# Fitting a helical minibinder to a Puppervirus magnesium transporter

The site on this target, a magnesium transporter from Puppervirus, posed a mixed chemical problem. Its strands, loops and a short helical stretch presented arginines, small polar residues and hydrophobic side chains close together. A binder had to cover nonpolar surface without stranding charges or hydrogen-bonding groups away from water.

The target sequence, possibly one domain of the protein: MATRKQARDIQPGDLVVFSSFGRRSVARIETARLVSIARRTLDYTATYLGDQRTRTGSIAEYLWLNVVEPISNTEALAKLAGAEGHVEFYRHDDRIYA

The starting minibinder, 72 residues long: SNIIKKILRKILKILLKILQFLNDEIAERAEEEEEEEDEEEKEEIEEIIDYLQEYLEATNKMYDIVEKMLNA

Predicted starting complex, target first:
Amino acid sequence: MATRKQARDIQPGDLVVFSSFGRRSVARIETARLVSIARRTLDYTATYLGDQRTRTGSIAEYLWLNVVEPISNTEALAKLAGAEGHVEFYRHDDRIYA
Amino acid sequence: SNIIKKILRKILKILLKILQFLNDEIAERAEEEEEEEDEEEKEEIEEIIDYLQEYLEATNKMYDIVEKMLNA
Repeated sequence: MATRKQARDIQPGDLVVFSSFGRRSVARIETARLVSIARRTLDYTATYLGDQRTRTGSIAEYLWLNVVEPISNTEALAKLAGAEGHVEFYRHDDRIYA
Repeated sequence: SNIIKKILRKILKILLKILQFLNDEIAERAEEEEEEEDEEEKEEIEEIIDYLQEYLEATNKMYDIVEKMLNA
């Protein structure tokens, strides 16, 4: 159900879930650039929804990332009711993302 | 010196090979995670990917540093 993109396909404006050892954060991609064909690495800047801070980083070009969008409470309930496995919801500033 | 620059260029080639290996390994592990049905195994694979990504970020930073030294 969640949209997935490889890092190489990430575009500015995408809301991406970054994960590090069980910690998950939602960030809006501000810039994204494939460093070079040979390095196979995406350099990005992203603004994290949790603290509104913009950070830079790099990520493997083939890594699969979850891309989310804001959803209504009704849509969230429908997804939860229909889900058999994992359904991950992210909440920031009274909005729900999935 | 020319000797130092030759060494730096060799280091860049090694770092590039490491980046390519890490990228390939991450892609393979991500595919294994998708196919795995056991949640405990999926978590173990995710942890491996997180370590590989940490190594990739560090290797990229080293590459940038060495490249700057070479072009200074």

Every statement about binding here came from a computed assessment of a predicted structure, and nothing was measured.

In the starting model, the binder's first helix lay against target Ala38, Arg39, Arg40 and Ala60. Its second helix ran from target Arg24 and Phe21, along the strand carrying Ser58 to Ala60, to Arg39. Each step was compared with the baseline, the best design at that point.

## Step 1: I26L, A30K and D64T

Together, I26L, A30K and D64T were expected to reduce affinity. In the binder's first helix, Ile26 had rested on target Ala60 and Ala30 had no consistent partner; in the second, Asp64 had formed a salt bridge with target Arg39. Threonine could not preserve that charge pairing, but the variant was not placed reliably, so no single change could be blamed. The starting design remained the baseline.

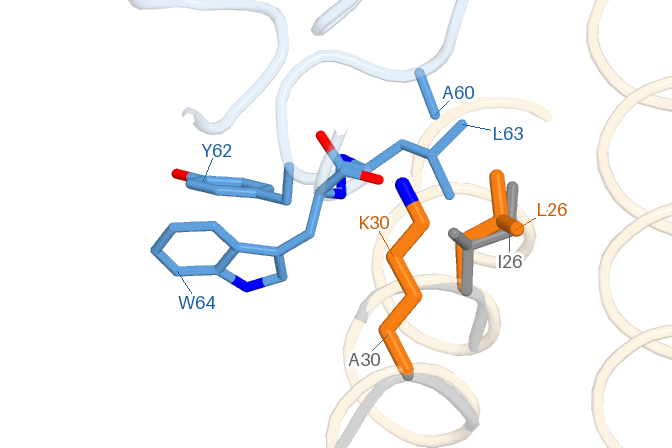
I26L and A30K are overlaid on the earlier pose, with old side chains gray, new ones orange, and target Ala60, Tyr62, Leu63 and Trp64 blue. In every panel, a dashed line is a polar contact in that particular model; the text goes by what most predictions agree on, which may be fewer bonds.

## Step 2: Q20N

Q20N, in the first helix, brought a predicted gain. Binder Gln20 had hydrogen-bonded to the backbone of target Ala38, whereas Asn20 bonded to target Arg40. Shortening the side chain by one methylene apparently brought the same amide to a better-placed partner. The change was carried forward.

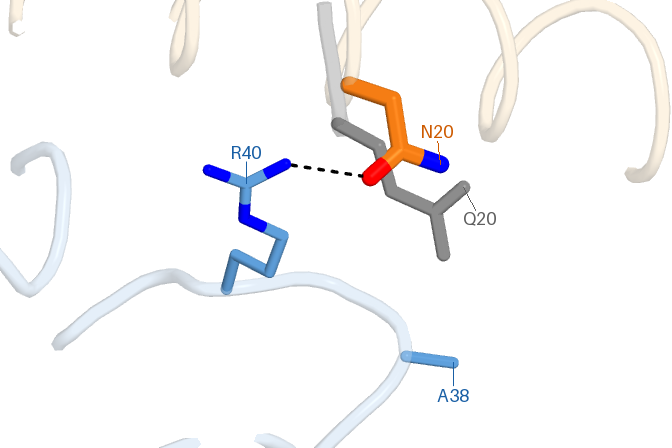
Q20N is shown with target Ala38 and Arg40.

## Step 3: Y63W

With Y63W in the second helix, the modelled interface deteriorated. Both rings lay against target Arg39, but the surrounding contacts shifted. Binder Leu16 lost its packing against that arginine, and binder Asn60 lost its backbone hydrogen bond to it, along with a bond to target Thr41. New contact between binder Leu56 and target Thr41 seemingly did not compensate, and the change was dropped.

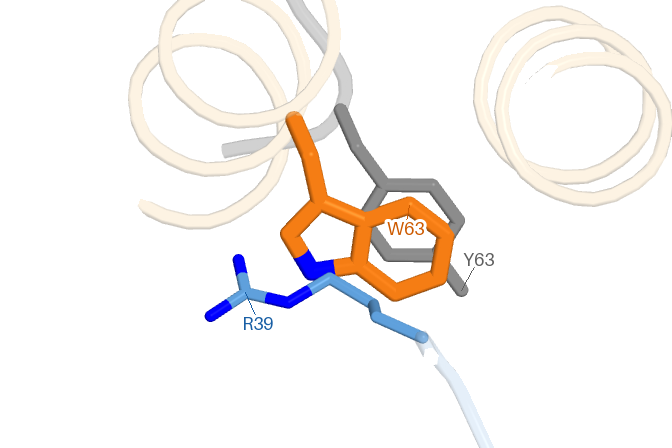
Y63W is shown beside target Arg39.

## Step 4: E31K, E33Q and D50W

The combination of E31K, E33Q and D50W produced a large predicted gain. In the binder's first helix, position 31 stayed out of contact and Gln33 only grazed target Arg4. In the second, Asp50 had touched target Ser20 and Phe21 and hydrogen-bonded to the latter's backbone. Binder Trp50 instead spread across target Phe18, Ser19, Ile59, Leu63 and Leu65.

Elsewhere in the binder, Glu43 gained a salt bridge to target Arg24, Gln53 reached target Leu63, and Glu54 bonded to target Ser20. Binder Glu47 and Tyr51 left target Phe21, and binder Asn23 lost its bond to the target Arg40 backbone. An indole covering a largely hydrophobic patch was the likeliest source of the gain, although it was not tested alone. All three changes entered the baseline.

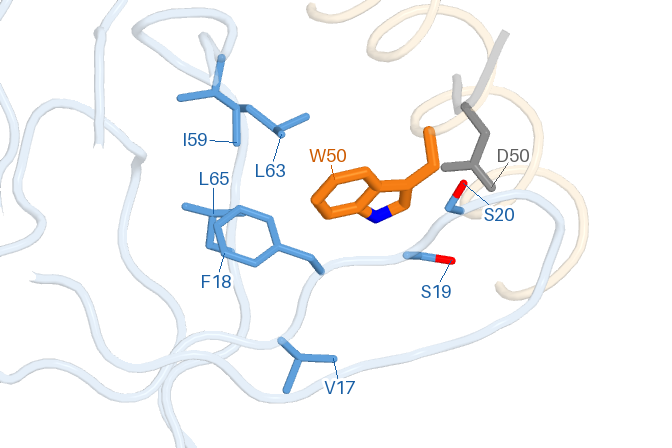
D50W is shown with target residues including Phe18, Ser19, Ile59, Leu63 and Leu65.

## Step 5: L56W

L56W was expected to hurt considerably. From the second helix, binder Leu56 had contacted target Ile59 and Ala60. Tryptophan also reached target Thr41 and Ser58, but binder Asn60 lost its packing on those same residues and its backbone bond to target Arg39. The larger ring appeared to gain surface at its neighbour's expense, and leucine was retained.

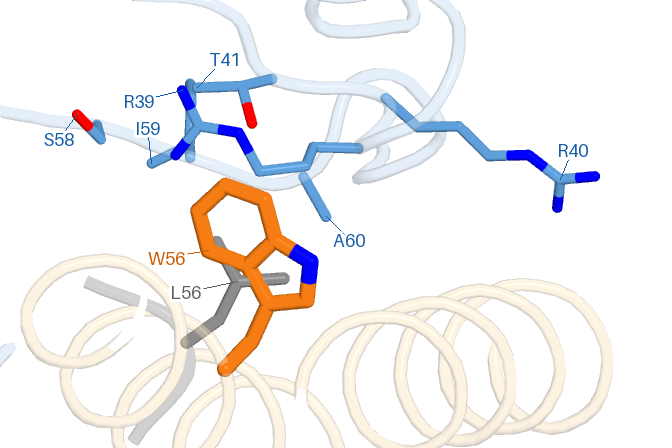
L56W is shown among target Arg39 to Thr41 and Ser58 to Ala60.

## Step 6: Y63W

Repeated on the current baseline, Y63W left predicted affinity about the same. The ring again rested on target Arg39, and binder Asn60 again lost its backbone bond to that residue. The other losses of step 3 did not recur, which may explain the milder result. Binder Tyr63 stayed.

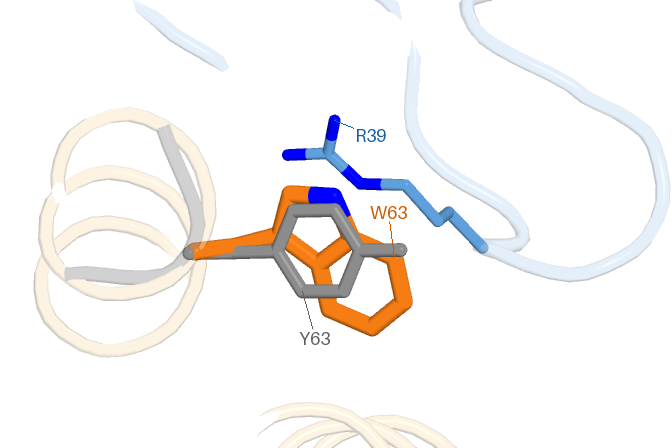
Y63W is drawn with target Arg39.

## Step 7: N20E, E43R and Q53F

The predicted effect of N20E, E43R and Q53F was strongly negative. No dependable pose emerged, leaving only the old contacts as clues. Binder Asn20 had bonded to target Arg40, and binder Glu43 had paired with target Arg24, which an arginine would tend to repel. Binder Gln53, in the second helix, had hydrogen-bonded to the backbone of target Ser58 and Ala60, something a phenyl ring cannot do. Any of these changes could have contributed, and none was kept.

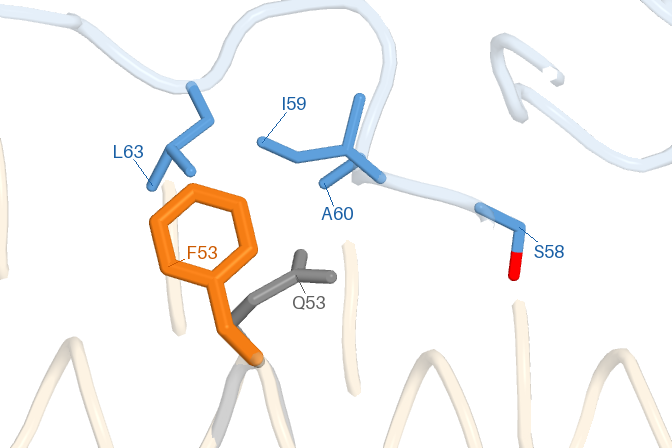
Q53F is overlaid on the earlier pose beside target Ser58, Ile59, Ala60 and Leu63.

## Step 8: E36T

E36T made no appreciable difference to the modelled interface. Neither glutamate nor threonine at this binder loop position held a contact with the target, consistent with a neutral result. The baseline was unchanged.

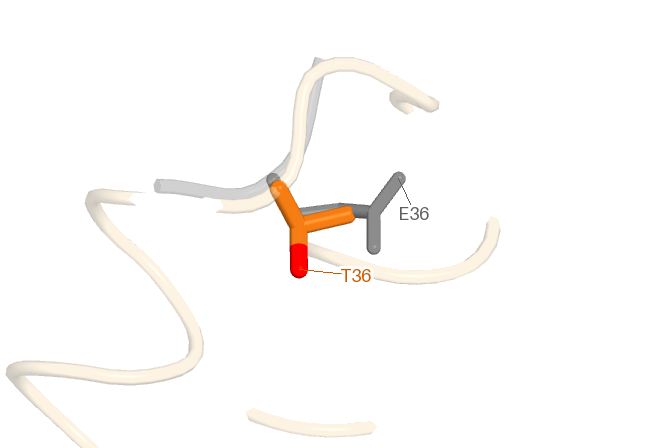
E36T is shown with no target residue near enough to draw.

## Step 9: N20M

A predicted loss followed N20M. Methionine gave up the hydrogen bond from binder Asn20 to target Arg40 and only brushed target Ala38, while binder Asn60 lost packing against target Ser58. Together with step 2, this suggested that a short polar group suited the position better than a longer, nonpolar one. Asparagine stayed.

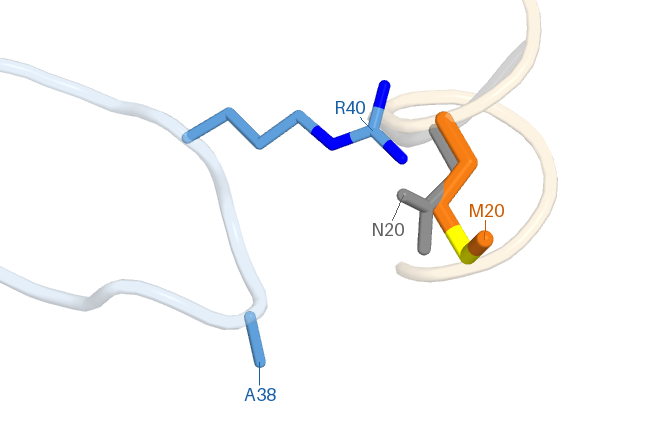
N20M is shown near target Ala38 and Arg40.

## Step 10: Q53N

Q53N was expected to enhance affinity. Like glutamine, binder Asn53 bonded to the backbone of target Ser58 and Ala60 and lay against target Ile59 and Leu63. The differences arose elsewhere: binder Ile26 and Ile49 gained contact with target Leu63, and binder Asn23 recovered its bond to the target Arg40 backbone, although binder Asn60 lost one to target Thr41. The shorter amide may have let both helices settle closer. It joined the baseline.

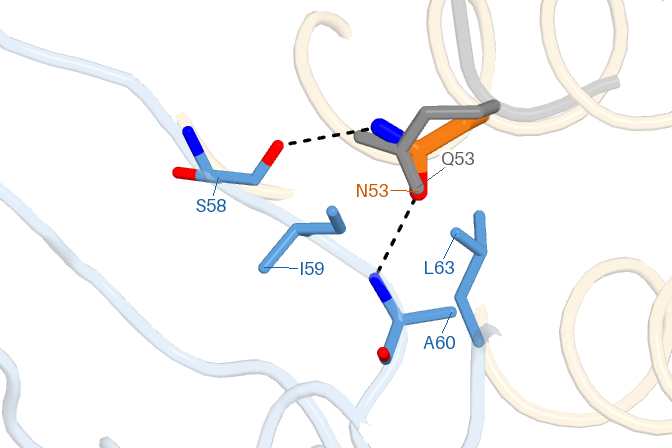
Q53N is shown with target Ser58, Ile59, Ala60 and Leu63.

## Step 11: L19Y

The modelled interface deteriorated sharply with L19Y. In the first helix, binder Leu19 had lain against target Arg39. A longer, rigid phenol may not have fitted there, but the variant's placement was too uncertain to confirm this. The change was discarded.

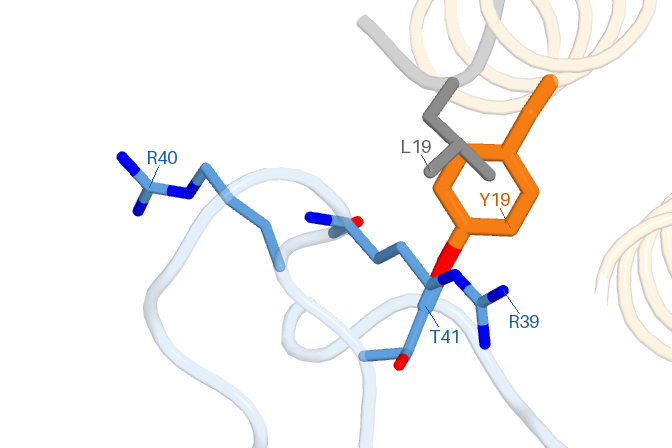
L19Y is shown beside target Arg39, Arg40 and Thr41.

## Step 12: L56Y

L56Y gave a large predicted loss. Binder Leu56 had nestled against target Thr41, Ile59 and Ala60, and the tyrosine variant yielded no trustworthy arrangement. As with tryptophan in step 5, limited room for an aromatic ring was a plausible cause. Leucine remained.

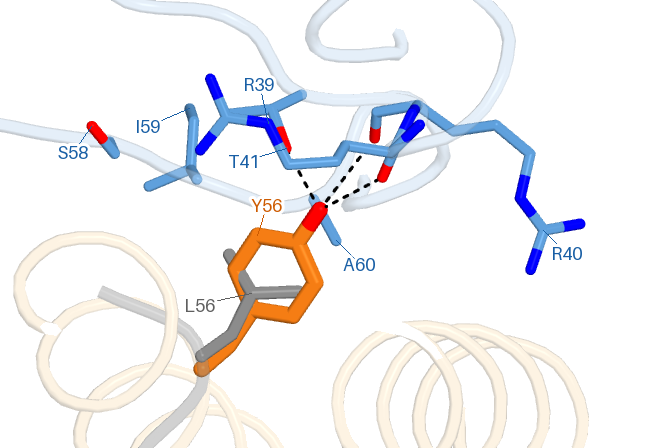
L56Y is drawn with target Arg39 to Thr41 and Ser58 to Ala60.

## Step 13: N23I

N23I, in the first helix, was expected to reduce affinity greatly. Isoleucine still touched target Arg40 but lacked the amide that had bonded to its backbone. Binder Ile23 and Ala27 picked up contacts with target Tyr62, including a backbone hydrogen bond from the former. Meanwhile, binder Ile26 and Asn53 left target Leu63, and binder Glu57 lost its bond to the target Ser58 backbone. The asparagine probably helped hold the helices in position, and it was retained.

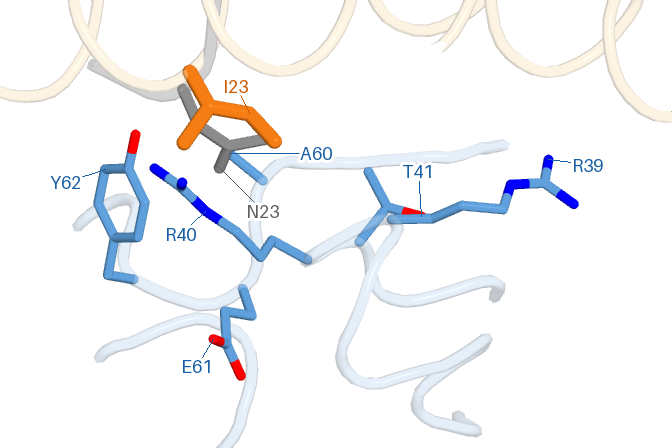
N23I is shown among target Arg39 to Thr41 and Ala60 to Tyr62.

## Step 14: Y63H

The predicted effect of Y63H was roughly neutral. Histidine preserved the packing against target Arg39 and added a hydrogen bond to it. That bond brought no evident benefit, perhaps because water competed for the same groups. The baseline kept tyrosine.

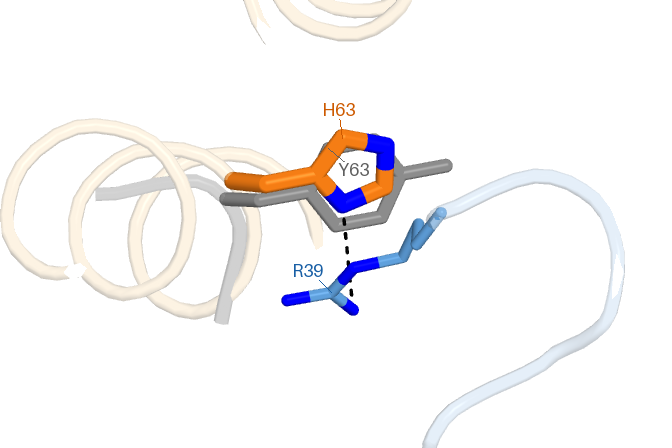
Y63H is shown beside target Arg39.

## Step 15: Q33M, W50D and N53Q

Combined, Q33M, W50D and N53Q were expected to hurt severely. Binder position 33 lost only a faint contact with target Arg4. Binder Asp50 returned to target Ser20 and Phe21, leaving the hydrophobic patch that tryptophan had covered. Binder Gln53 kept the bonds to the strand, but binder Ile26 moved from target Leu63 to Ala60. The result agreed with steps 4 and 10 without separating the two reversions, and the baseline stood.

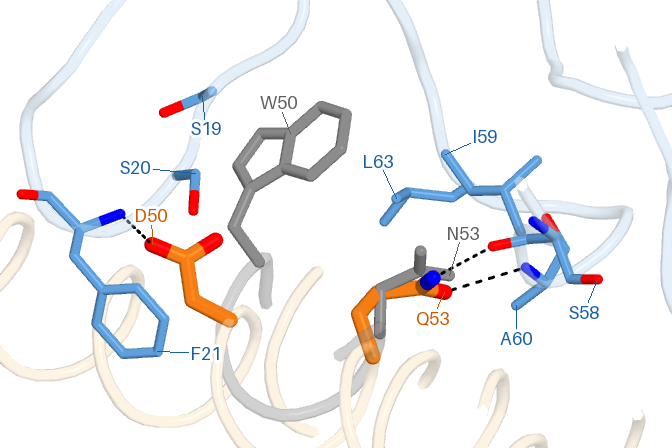
W50D and N53Q are shown with target Ser19 to Phe21, Ser58 to Ala60, and Leu63.

## Step 16: I26M, L56R and E67R

I26M, L56R and E67R led to a large predicted loss. Binder position 26 switched from target Leu63 to Tyr62, and in the second helix Arg67 replaced a salt bridge to target Arg39 with a nearby like charge. Binder Arg56 formed hydrogen bonds to target Thr41 and the backbone of target Arg39 and Arg40. However, binder Leu19 lost its packing on target Arg39, and binder Asn20 and Asn23 lost their bonds to target Arg40. Crowding and repulsion may both have contributed. None of the changes was adopted.

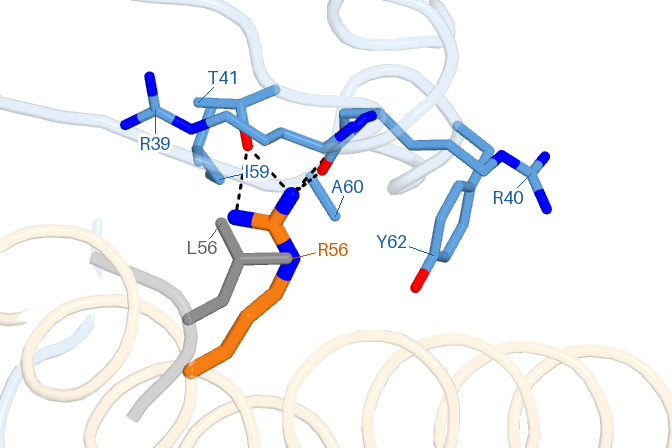
L56R is shown with target Arg39, Arg40, Thr41, Ile59, Ala60 and Tyr62.

## The final design

The best design came from step 10 and carried Q20N, E31K, E33Q, D50W and Q53N. Its interface was modelled with confidence and represented a large predicted gain over the start.

Its sequence: SNIIKKILRKILKILLKILNFLNDEIAERAKEQEEEEDEEEKEEIEEIIWYLNEYLEATNKMYDIVEKMLNA

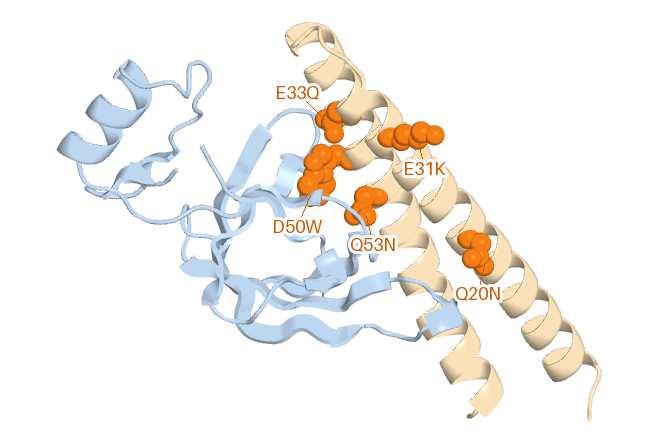
The final complex is shown with the target pale blue, the binder pale orange, and side chains that differ from the start as orange spheres.

## What the predictions favored

The predictions favored tryptophan at binder position 50, over target Phe18, Ile59, Leu63 and Leu65, although that evidence came from combined changes. Short amides suited the polar contacts: binder Asn20 and Asn23 at target Arg40, and binder Asn53 at the backbone of target Ser58 and Ala60. Leucine was preferred at binder positions 19 and 56, while position 63 tolerated histidine and, in one of two backgrounds, tryptophan.

Binder Asn60 supplied hydrogen bonds around target Arg39, and the binder's Asp24, Glu43, Asp64 and Glu67 paired with target arginines, though none of these was changed alone. The predictions argued against aromatic bulk at binder positions 19 and 56, against nonpolar replacements for the amides at 20 and 23, and, more tentatively, against removing the amide at 53 or facing the target's arginines with positive charge.